Biochemist: The target is cobalt-precorrin-2 C(20)-methyltransferase from Methanomicrobia, possibly just one domain of it: MLIGVGLGPGDPELLTLKAVNILKNSDKVYVPGNMAAKLVKPYATPEILDFPMLRDYDVLNEVWKKNADIIADEARNGTVVFGLIGDPNFFSTFTHLKRVMNKHYPDVETSTVPGISSITSFAARADAEVDTSFEVSDGSETKHKIRLKANRPRQLIEEFSEEGYTDFIFAERLFSDKEVIIKNREDIPEKGNYFSIVYAKKD

The starting antibody Fv, with heavy (HC) and light (LC) chains each numbered sequentially, is: VH: EVQLVQSGGGLVKPGGSLRLSCAASGINIEYKQFSWVRQAPGKGLEWVSVIFPFDKSYYADSVKGRFTISRDNSKNTLYLQMNSLRAEDTAVYYCARWVFNPEGTFGFQYWGQGTLVTVSS VL: DIQMTQSPSSLSASVGDRVTITCRASQSIGNRLNWYQQKPGKAPKLLIYAASNLQSGVPSRFSGSGSETEFTLTISSLHPDDFATYYCQQYYRAYSYTFGQGTKVEIK

The predicted pose of the binder on its target:
Amino acid sequence: MLIGVGLGPGDPELLTLKAVNILKNSDKVYVPGNMAAKLVKPYATPEILDFPMLRDYDVLNEVWKKNADIIADEARNGTVVFGLIGDPNFFSTFTHLKRVMNKHYPDVETSTVPGISSITSFAARADAEVDTSFEVSDGSETKHKIRLKANRPRQLIEEFSEEGYTDFIFAERLFSDKEVIIKNREDIPEKGNYFSIVYAKKD
Amino acid sequence: EVQLVQSGGGLVKPGGSLRLSCAASGINIEYKQFSWVRQAPGKGLEWVSVIFPFDKSYYADSVKGRFTISRDNSKNTLYLQMNSLRAEDTAVYYCARWVFNPEGTFGFQYWGQGTLVTVSS
Amino acid sequence: DIQMTQSPSSLSASVGDRVTITCRASQSIGNRLNWYQQKPGKAPKLLIYAASNLQSGVPSRFSGSGSETEFTLTISSLHPDDFATYYCQQYYRAYSYTFGQGTKVEIK
Repeated sequence: MLIGVGLGPGDPELLTLKAVNILKNSDKVYVPGNMAAKLVKPYATPEILDFPMLRDYDVLNEVWKKNADIIADEARNGTVVFGLIGDPNFFSTFTHLKRVMNKHYPDVETSTVPGISSITSFAARADAEVDTSFEVSDGSETKHKIRLKANRPRQLIEEFSEEGYTDFIFAERLFSDKEVIIKNREDIPEKGNYFSIVYAKKD
Repeated sequence: EVQLVQSGGGLVKPGGSLRLSCAASGINIEYKQFSWVRQAPGKGLEWVSVIFPFDKSYYADSVKGRFTISRDNSKNTLYLQMNSLRAEDTAVYYCARWVFNPEGTFGFQYWGQGTLVTVSS
Repeated sequence: DIQMTQSPSSLSASVGDRVTITCRASQSIGNRLNWYQQKPGKAPKLLIYAASNLQSGVPSRFSGSGSETEFTLTISSLHPDDFATYYCQQYYRAYSYTFGQGTKVEIK
């Protein structure tokens, strides 16, 4: 299994307990650079594996494929961690690694473990209060929505469908003993509670 | 030293159930891959099941839907729950640890001692 | 599924003999092949990994060679401790491990 583990913003005290436990008990840890290596080092022996963000797609594909080949051989039958700054699901190189793995090695299971993202770290560090809807952007076209407090998830999905969104996830009470995650649109309930979230994506 | 100590085998009638146990020492089983491998009398080795981190599990087609691999991290113990047993499930069952080697080694290096399961009327 | 065919199914040999066992895959598997030794009443023991690499603690009289579809385990000079059954095993795809049917090496 390949696990993308978020290491948080760079402070060792902002590692999650789950991240530390996985690092201690994994078979292999890769990191993209020295900053991530420093955070891992108390718990495991990291190896730096370079995943460049190149604009030349031919060179990019060759480097990522070579690295994916190494990881695939190990992750088929071991627990391989890719540790990275922030969170693996937000503006992260792990998303691209996961795509390369899924394309060439669909038999390798992938998963992610959250880390404190730069979004929430910024707000805490800068003493910025966010108590209404807000935007996070890299300047590209918005193709993702995360709606909190999704009390009427089917109604919300219908509204997002009219805006051109096609892929939906419903989640409720994440990380609890009553956790629900539904990716099949047909199975998404009419009602959700206060801790319900709807994710939407368009092409 | 890594050791895998098995228990829970025996004689059972067709359609019956058994649970095999594999207690690990010298290794923490949490977030690691472990398998069950069986060997029918006088036959070769057959992989049965594997468990991964976050309790993701996979099964050979011959046992899918009837067998369940699991673990209890607090007891550092792996389990194989075998239901709807058939005569062809008669075998010695081994728990096995796949070892990762950074220099390219991948193999079942650590094995339990084996547990005989006999399915007979 | 990837079928693994071993040859021979059994052989008789004397101490000091050179023993060669072959394993053929039904499709190309690169070097993703292991060899195991099993003695009666005991669990298998990993000998060779990735076609040609000796596992730690395995005597240097054991060697592995081959790639893609054809693989060989060689014992250069048979010892009394080497009378056992030998299995090849592919791991080219996860969740689809296939063992060869085994080769029994018996004392003559």

Structural biologist: Every structure and effect on binding here is a computed estimate, not a measurement.

Biochemist: What verdict would you give LC Arg93Met?

Structural biologist: Neutral; predicted binding is flat, so the parent sequence stays. This CDR-L3 arginine only grazes target Asp107, and methionine makes no lasting contact. The positive charge seems to contribute little.

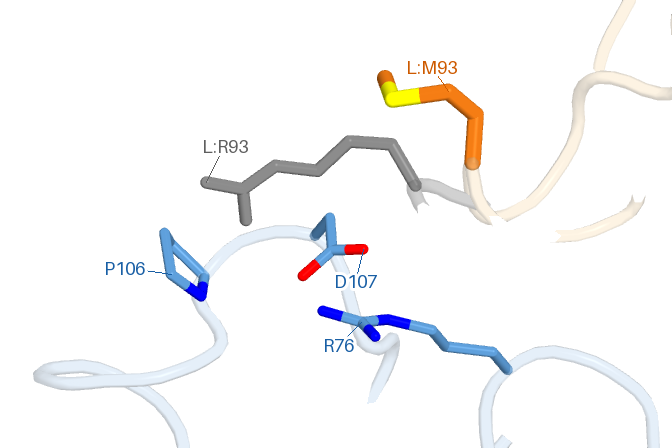
LC Arg93Met near target Arg76, Pro106 and Asp107, with the old side chain gray, the new one orange and target residues blue. Throughout, dashed lines are the polar contacts of just the one model drawn; only those that persist from model to model count as bonds in the text.

Biochemist: Is binding lower or higher after HC Phe54Trp + LC Tyr95Val?

Structural biologist: Much lower in the prediction, so both are dropped. HC Phe54, in CDR-H2, rests against target Met1, Ile3, Ile22 and Ser111, while LC Tyr95, in CDR-L3, hydrogen-bonds to the backbone of target Asp107. The mutant cannot be placed reliably. Tryptophan may crowd that largely hydrophobic patch, and valine lacks tyrosine's hydroxyl, but either edit could be responsible.

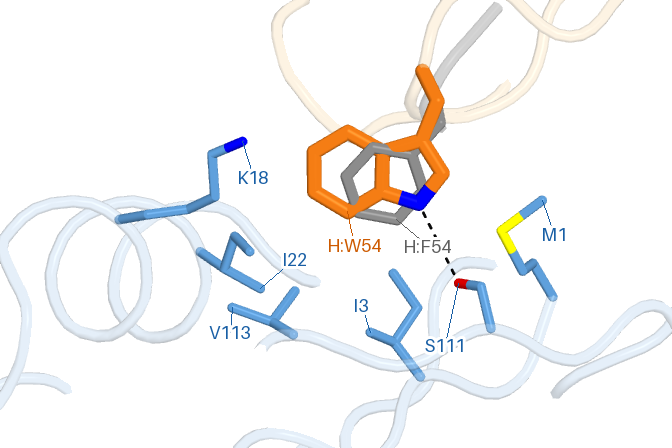
HC Phe54Trp with target Met1, Ile3, Lys18, Ile22, Ser111 and Val113.

Biochemist: Could LC Arg93Asn boost affinity for the target?

Structural biologist: No, it is predicted to reduce binding, and we keep arginine. No dependable binding mode emerges. Losing a faint touch on target Asp107 hardly explains that, since methionine is tolerated here.

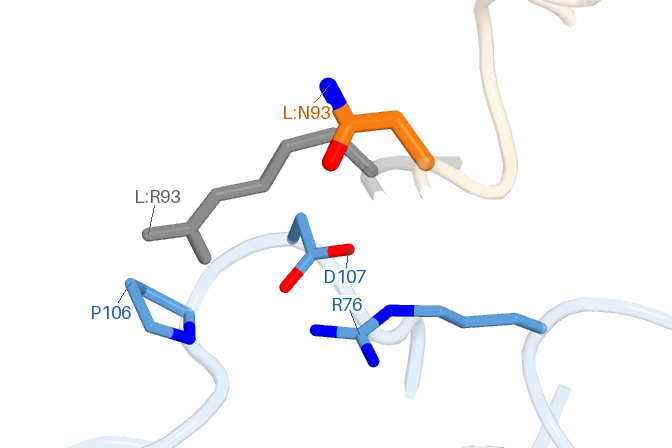
LC Arg93Asn beside target Arg76, Pro106 and Asp107.

Biochemist: How would you characterise the impact of HC Lys32Leu on the bound state?

Structural biologist: The modelled bound state is stabilised, and this mutant becomes the parent sequence. In CDR-H1, lysine's hydrogen bond to the backbone of target Asn25 gives way to leucine's packing against target Ser26. Perhaps a nonpolar contact is worth more here than a bond that requires pulling a flexible, charged group out of water.

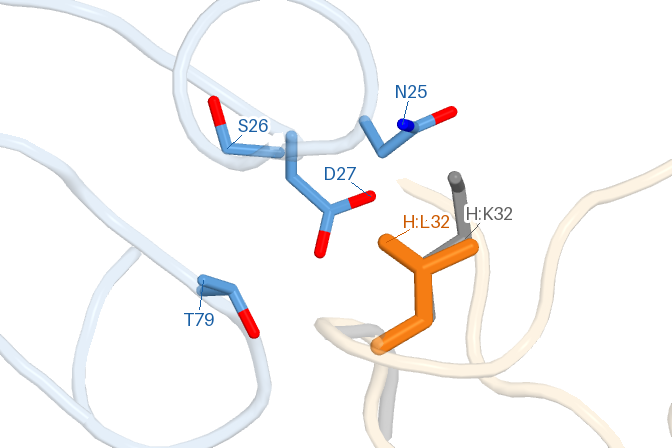
HC Lys32Leu with target Asn25, Ser26, Asp27 and Thr79.

Biochemist: What does HC Lys56Tyr do to the strength of the complex?

Structural biologist: It weakens it greatly, by prediction, so lysine stays. This CDR-H2 residue lies against target Met1 and forms a salt bridge with target Glu109. With tyrosine, the antibody's position becomes uncertain. A neutral ring cannot replace the charge pairing, which probably matters, though its bulk could also interfere.

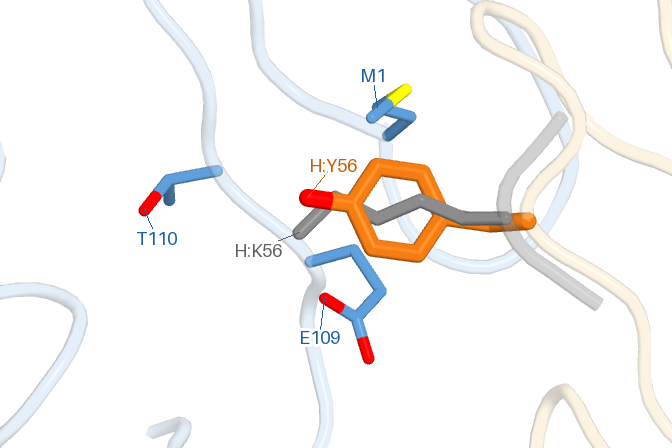
HC Lys56Tyr near target Met1, Glu109 and Thr110.

Biochemist: In which direction does HC Phe100Ile push binding?

Structural biologist: Upward, the model says, and isoleucine joins the parent sequence. Both side chains at this CDR-H3 position pack against target Asp27, Glu74 and Gly78, so the contacts alone don't explain the gain. A smaller, branched hydrophobic group may simply fit more comfortably.

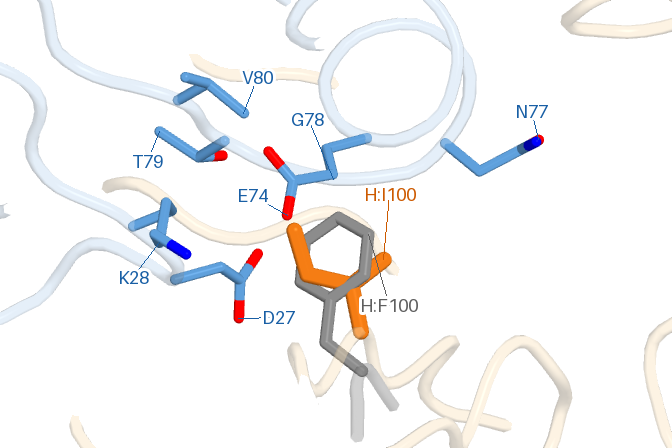
HC Phe100Ile among target Asp27, Lys28, Glu74, Asn77, Gly78, Thr79 and Val80.

Biochemist: What is your verdict on LC Tyr97Ile?

Structural biologist: Neutral; computed binding hardly moves, and we retain tyrosine. In CDR-L3, it packs against target Asn77 and hydrogen-bonds to it, whereas isoleucine only brushes that residue. Meanwhile, the backbone of LC Tyr92 gains a hydrogen bond to target Arg76, which may offset the loss.

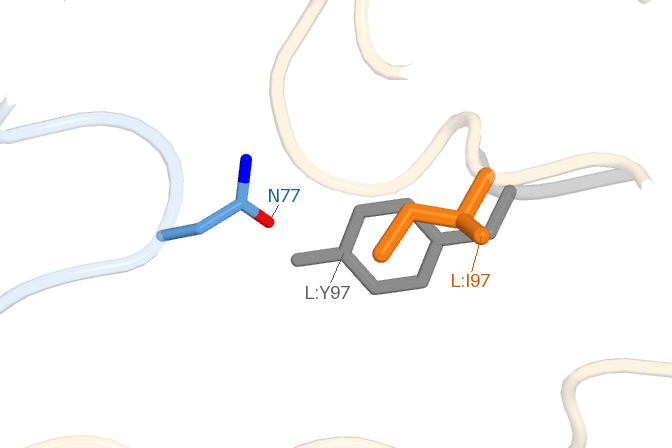
LC Tyr97Ile beside target Asn77.

Biochemist: Does binding end up lower or higher with HC Tyr31Gln?

Structural biologist: Far lower, as predicted, so the parent sequence stands. This CDR-H1 tyrosine lies against Asn21 and Ile22 on a target helix, and its backbone hydrogen-bonds to target Thr79. The mutant has no trustworthy placement. Glutamine has the same backbone groups, so I suspect the loss of the ring's broad packing surface.

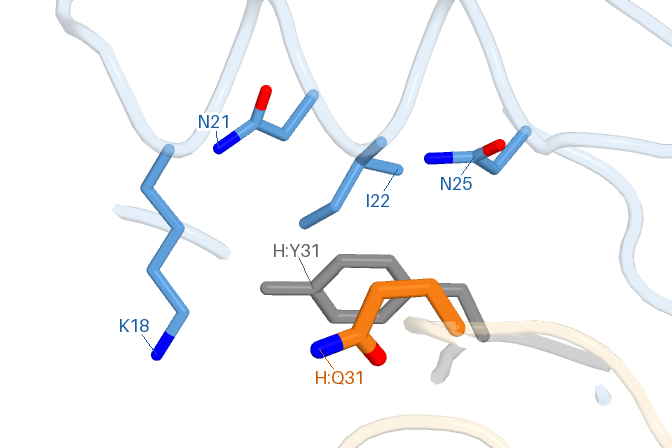
HC Tyr31Gln with target Lys18, Asn21, Ile22 and Asn25.

Biochemist: Could HC Pro53Ser + LC Tyr91Phe boost binding?

Structural biologist: No, the pair is expected to reduce it, and neither is kept. HC Pro53, in CDR-H2, sits against target Met1, Ile3 and Thr79, which serine scarcely reaches, although HC Phe54 picks up target Ile22. In CDR-L3, LC Tyr91 skims target Arg76 and Asn77, and phenylalanine skims only Asn77. Losing proline's packing and rigidity is a plausible cause, but the edits are not separated.

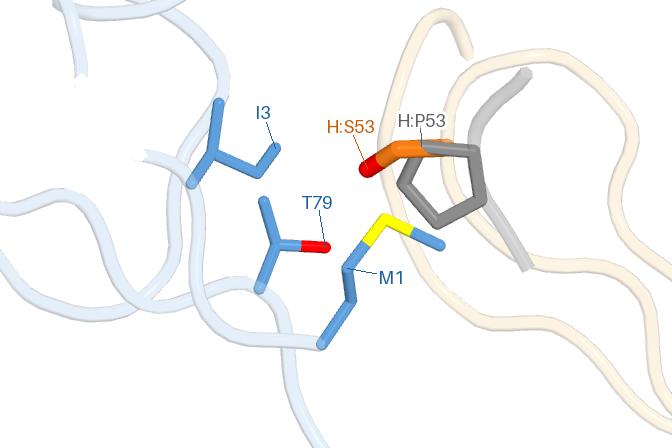
HC Pro53Ser near target Met1, Ile3 and Thr79.

Biochemist: How does HC Ile100Gln affect the bound state?

Structural biologist: It is strongly destabilised in the model, so isoleucine remains. Glutamine still packs against target Asp27 and Glu74, and even hydrogen-bonds to the latter's backbone, but loses target Gly78. The hydrogen bond from LC Ala94's backbone to target Asp107 also disappears, while LC Tyr95 gains one to that residue's backbone. Since phenylalanine and isoleucine both fare better, this site seems to prefer nonpolar packing despite its acidic neighbours.

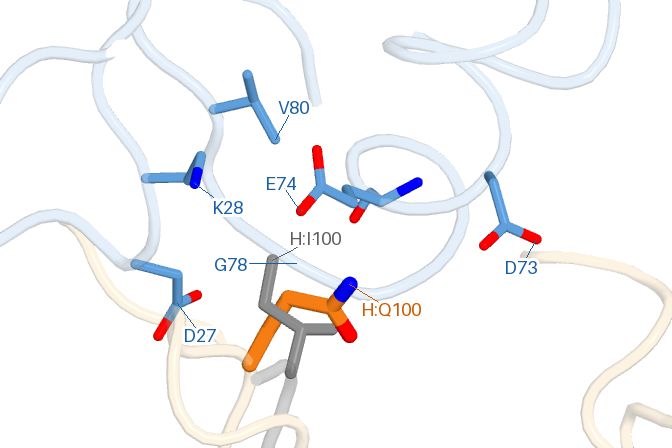
HC Ile100Gln among target Asp27, Lys28, Asp73, Glu74, Gly78 and Val80.

Biochemist: What do HC Phe54Ile + LC Tyr91Gln do to the strength of the complex?

Structural biologist: They sharply weaken the predicted complex, and both are discarded. In the parent sequence, HC Phe54 covers target Met1, Ile3, Ser111 and Val113, while LC Tyr91 lightly touches target Arg76 and Asn77. The mutant finds no convincing orientation. Isoleucine may not cover those strands as a flat ring does, but the glutamine could contribute too.

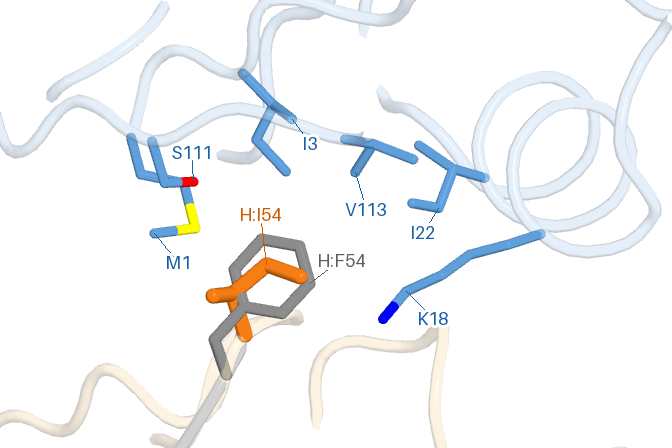
HC Phe54Ile with target Met1, Ile3, Lys18, Ile22, Ser111 and Val113.

Biochemist: Which way does HC Phe54Gly push binding?

Structural biologist: Steeply downward in the prediction, so phenylalanine stays. Glycine has no side chain to lay on target Met1, Ile3, Ser111 and Val113, and the model cannot settle on a complex. This edit comes alone, so it ties the loss to this position, probably through missing packing and perhaps a looser loop.

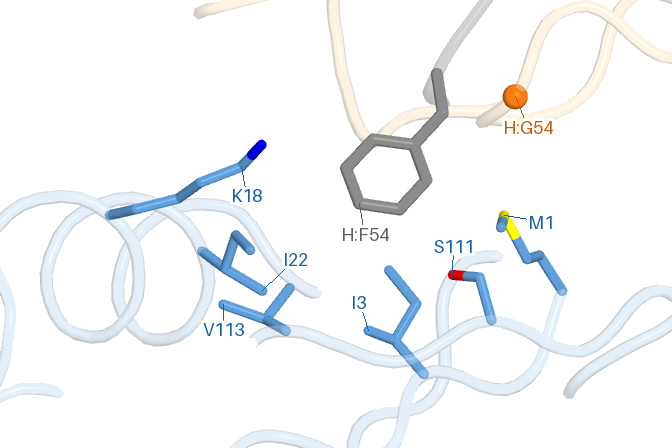
HC Phe54Gly with target Met1, Ile3, Lys18, Ile22, Ser111 and Val113.

Biochemist: What verdict would you give HC Tyr58Trp?

Structural biologist: Neutral; expected binding is level, and the parent sequence is unchanged. This CDR-H2 tyrosine packs against target Glu109 and hydrogen-bonds to it. Tryptophan keeps only the packing, suggesting that the bond is dispensable or that the larger ring compensates.

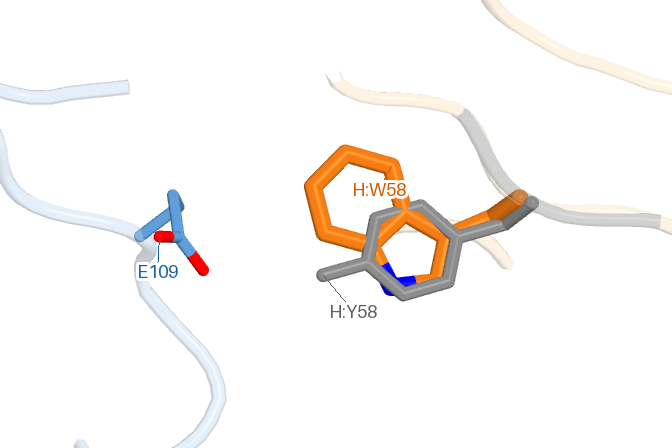
HC Tyr58Trp beside target Glu109.

Biochemist: Is binding lower or higher after LC Tyr92Leu + LC Ala94Ser?

Structural biologist: Higher, by prediction, and both CDR-L3 edits enter the parent sequence. LC Tyr92 grazes target Arg76 and Asp107, and leucine grazes only Arg76. LC Ala94 packs against target Arg76 and hydrogen-bonds through its backbone to target Asp107. Serine keeps that bond, shifts its packing to Asp107, and adds hydrogen bonds to the aspartate's side chain and backbone. HC Phe106 also gains contact with target Asp73. A small hydroxyl group suits an aspartate, but neither edit can take sole credit.

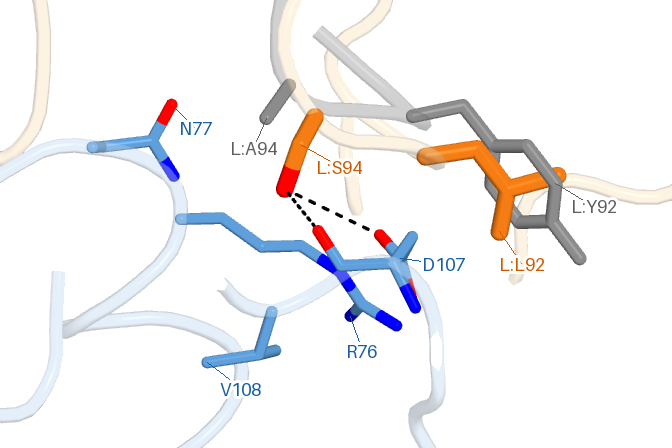
LC Tyr92Leu + LC Ala94Ser near target Arg76, Asn77, Asp107 and Val108.

Biochemist: Could HC Phe52Trp raise affinity?

Structural biologist: No, it is predicted to reduce binding substantially, so it is left out. This CDR-H2 phenylalanine packs against target Met1 and Glu109. Tryptophan keeps Met1 but trades Glu109 for target Arg76, Asn77 and Gly78. HC Gln33 loses its packing on target Asn77, and LC Ser94 loses a hydrogen bond to target Asp107 while gaining contact with Arg76. The larger ring appears to make its new contacts at its neighbours' expense.

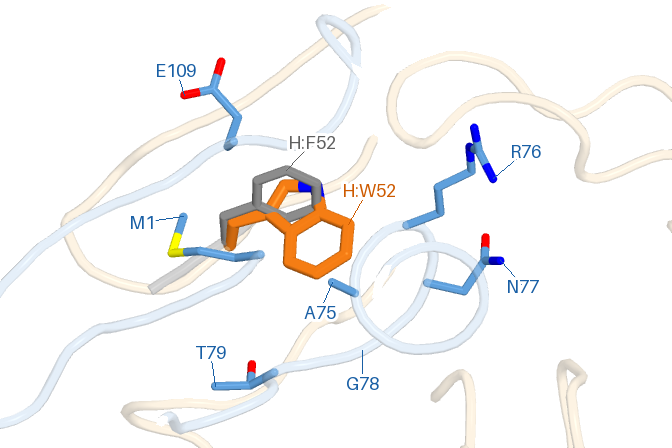
HC Phe52Trp among target Met1, Ala75, Arg76, Asn77, Gly78, Thr79 and Glu109.

Biochemist: Which design comes out best overall?

Structural biologist: The one carrying HC Lys32Leu + HC Phe100Ile + LC Tyr92Leu + LC Ala94Ser. It has a confidently modelled interface and is predicted to bind far better than the starting antibody.

Its sequence is: VH: EVQLVQSGGGLVKPGGSLRLSCAASGINIEYLQFSWVRQAPGKGLEWVSVIFPFDKSYYADSVKGRFTISRDNSKNTLYLQMNSLRAEDTAVYYCARWVINPEGTFGFQYWGQGTLVTVSS VL: DIQMTQSPSSLSASVGDRVTITCRASQSIGNRLNWYQQKPGKAPKLLIYAASNLQSGVPSRFSGSGSETEFTLTISSLHPDDFATYYCQQYLRSYSYTFGQGTKVEIK

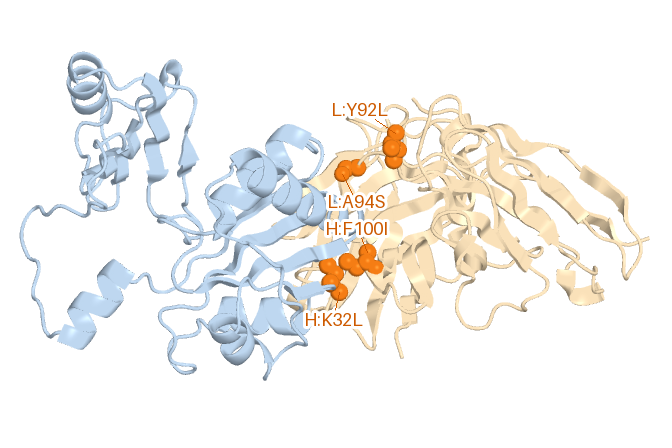
The whole final complex, with the target pale blue, the binder pale orange and side chains that differ from the start as orange spheres.

Biochemist: So what does this target want from a binder?

Structural biologist: The predictions favour hydrophobic cover for the target's strands around Met1 and Ile3, supplied by HC Phe52, Pro53 and Phe54, and an aromatic ring at HC 31 against target Asn21 and Ile22. They prefer medium-sized aliphatic side chains in two places: leucine at HC 32 against target Ser26, and isoleucine at HC 100 by target Asp27, Glu74 and Gly78.

Polar partners belong at particular spots. HC Lys56 pairs with target Glu109, and LC Ser94, favoured together with LC Leu92, hydrogen-bonds to target Asp107. Salt bridges from HC Arg97 to target Asp27 and LC Arg32 to target Asp73 persist, though their worth is untested. HC 58 and LC 97 allow some variation, and LC 93 accepts methionine but not asparagine.

The predictions argue against glutamine at HC 31 or 100, removing the ring at HC 54, replacing the lysine at HC 56 with tyrosine, and enlarging HC 52 to tryptophan. An extra hydrogen bond or contact is no guarantee of a gain when it disturbs the surrounding fit.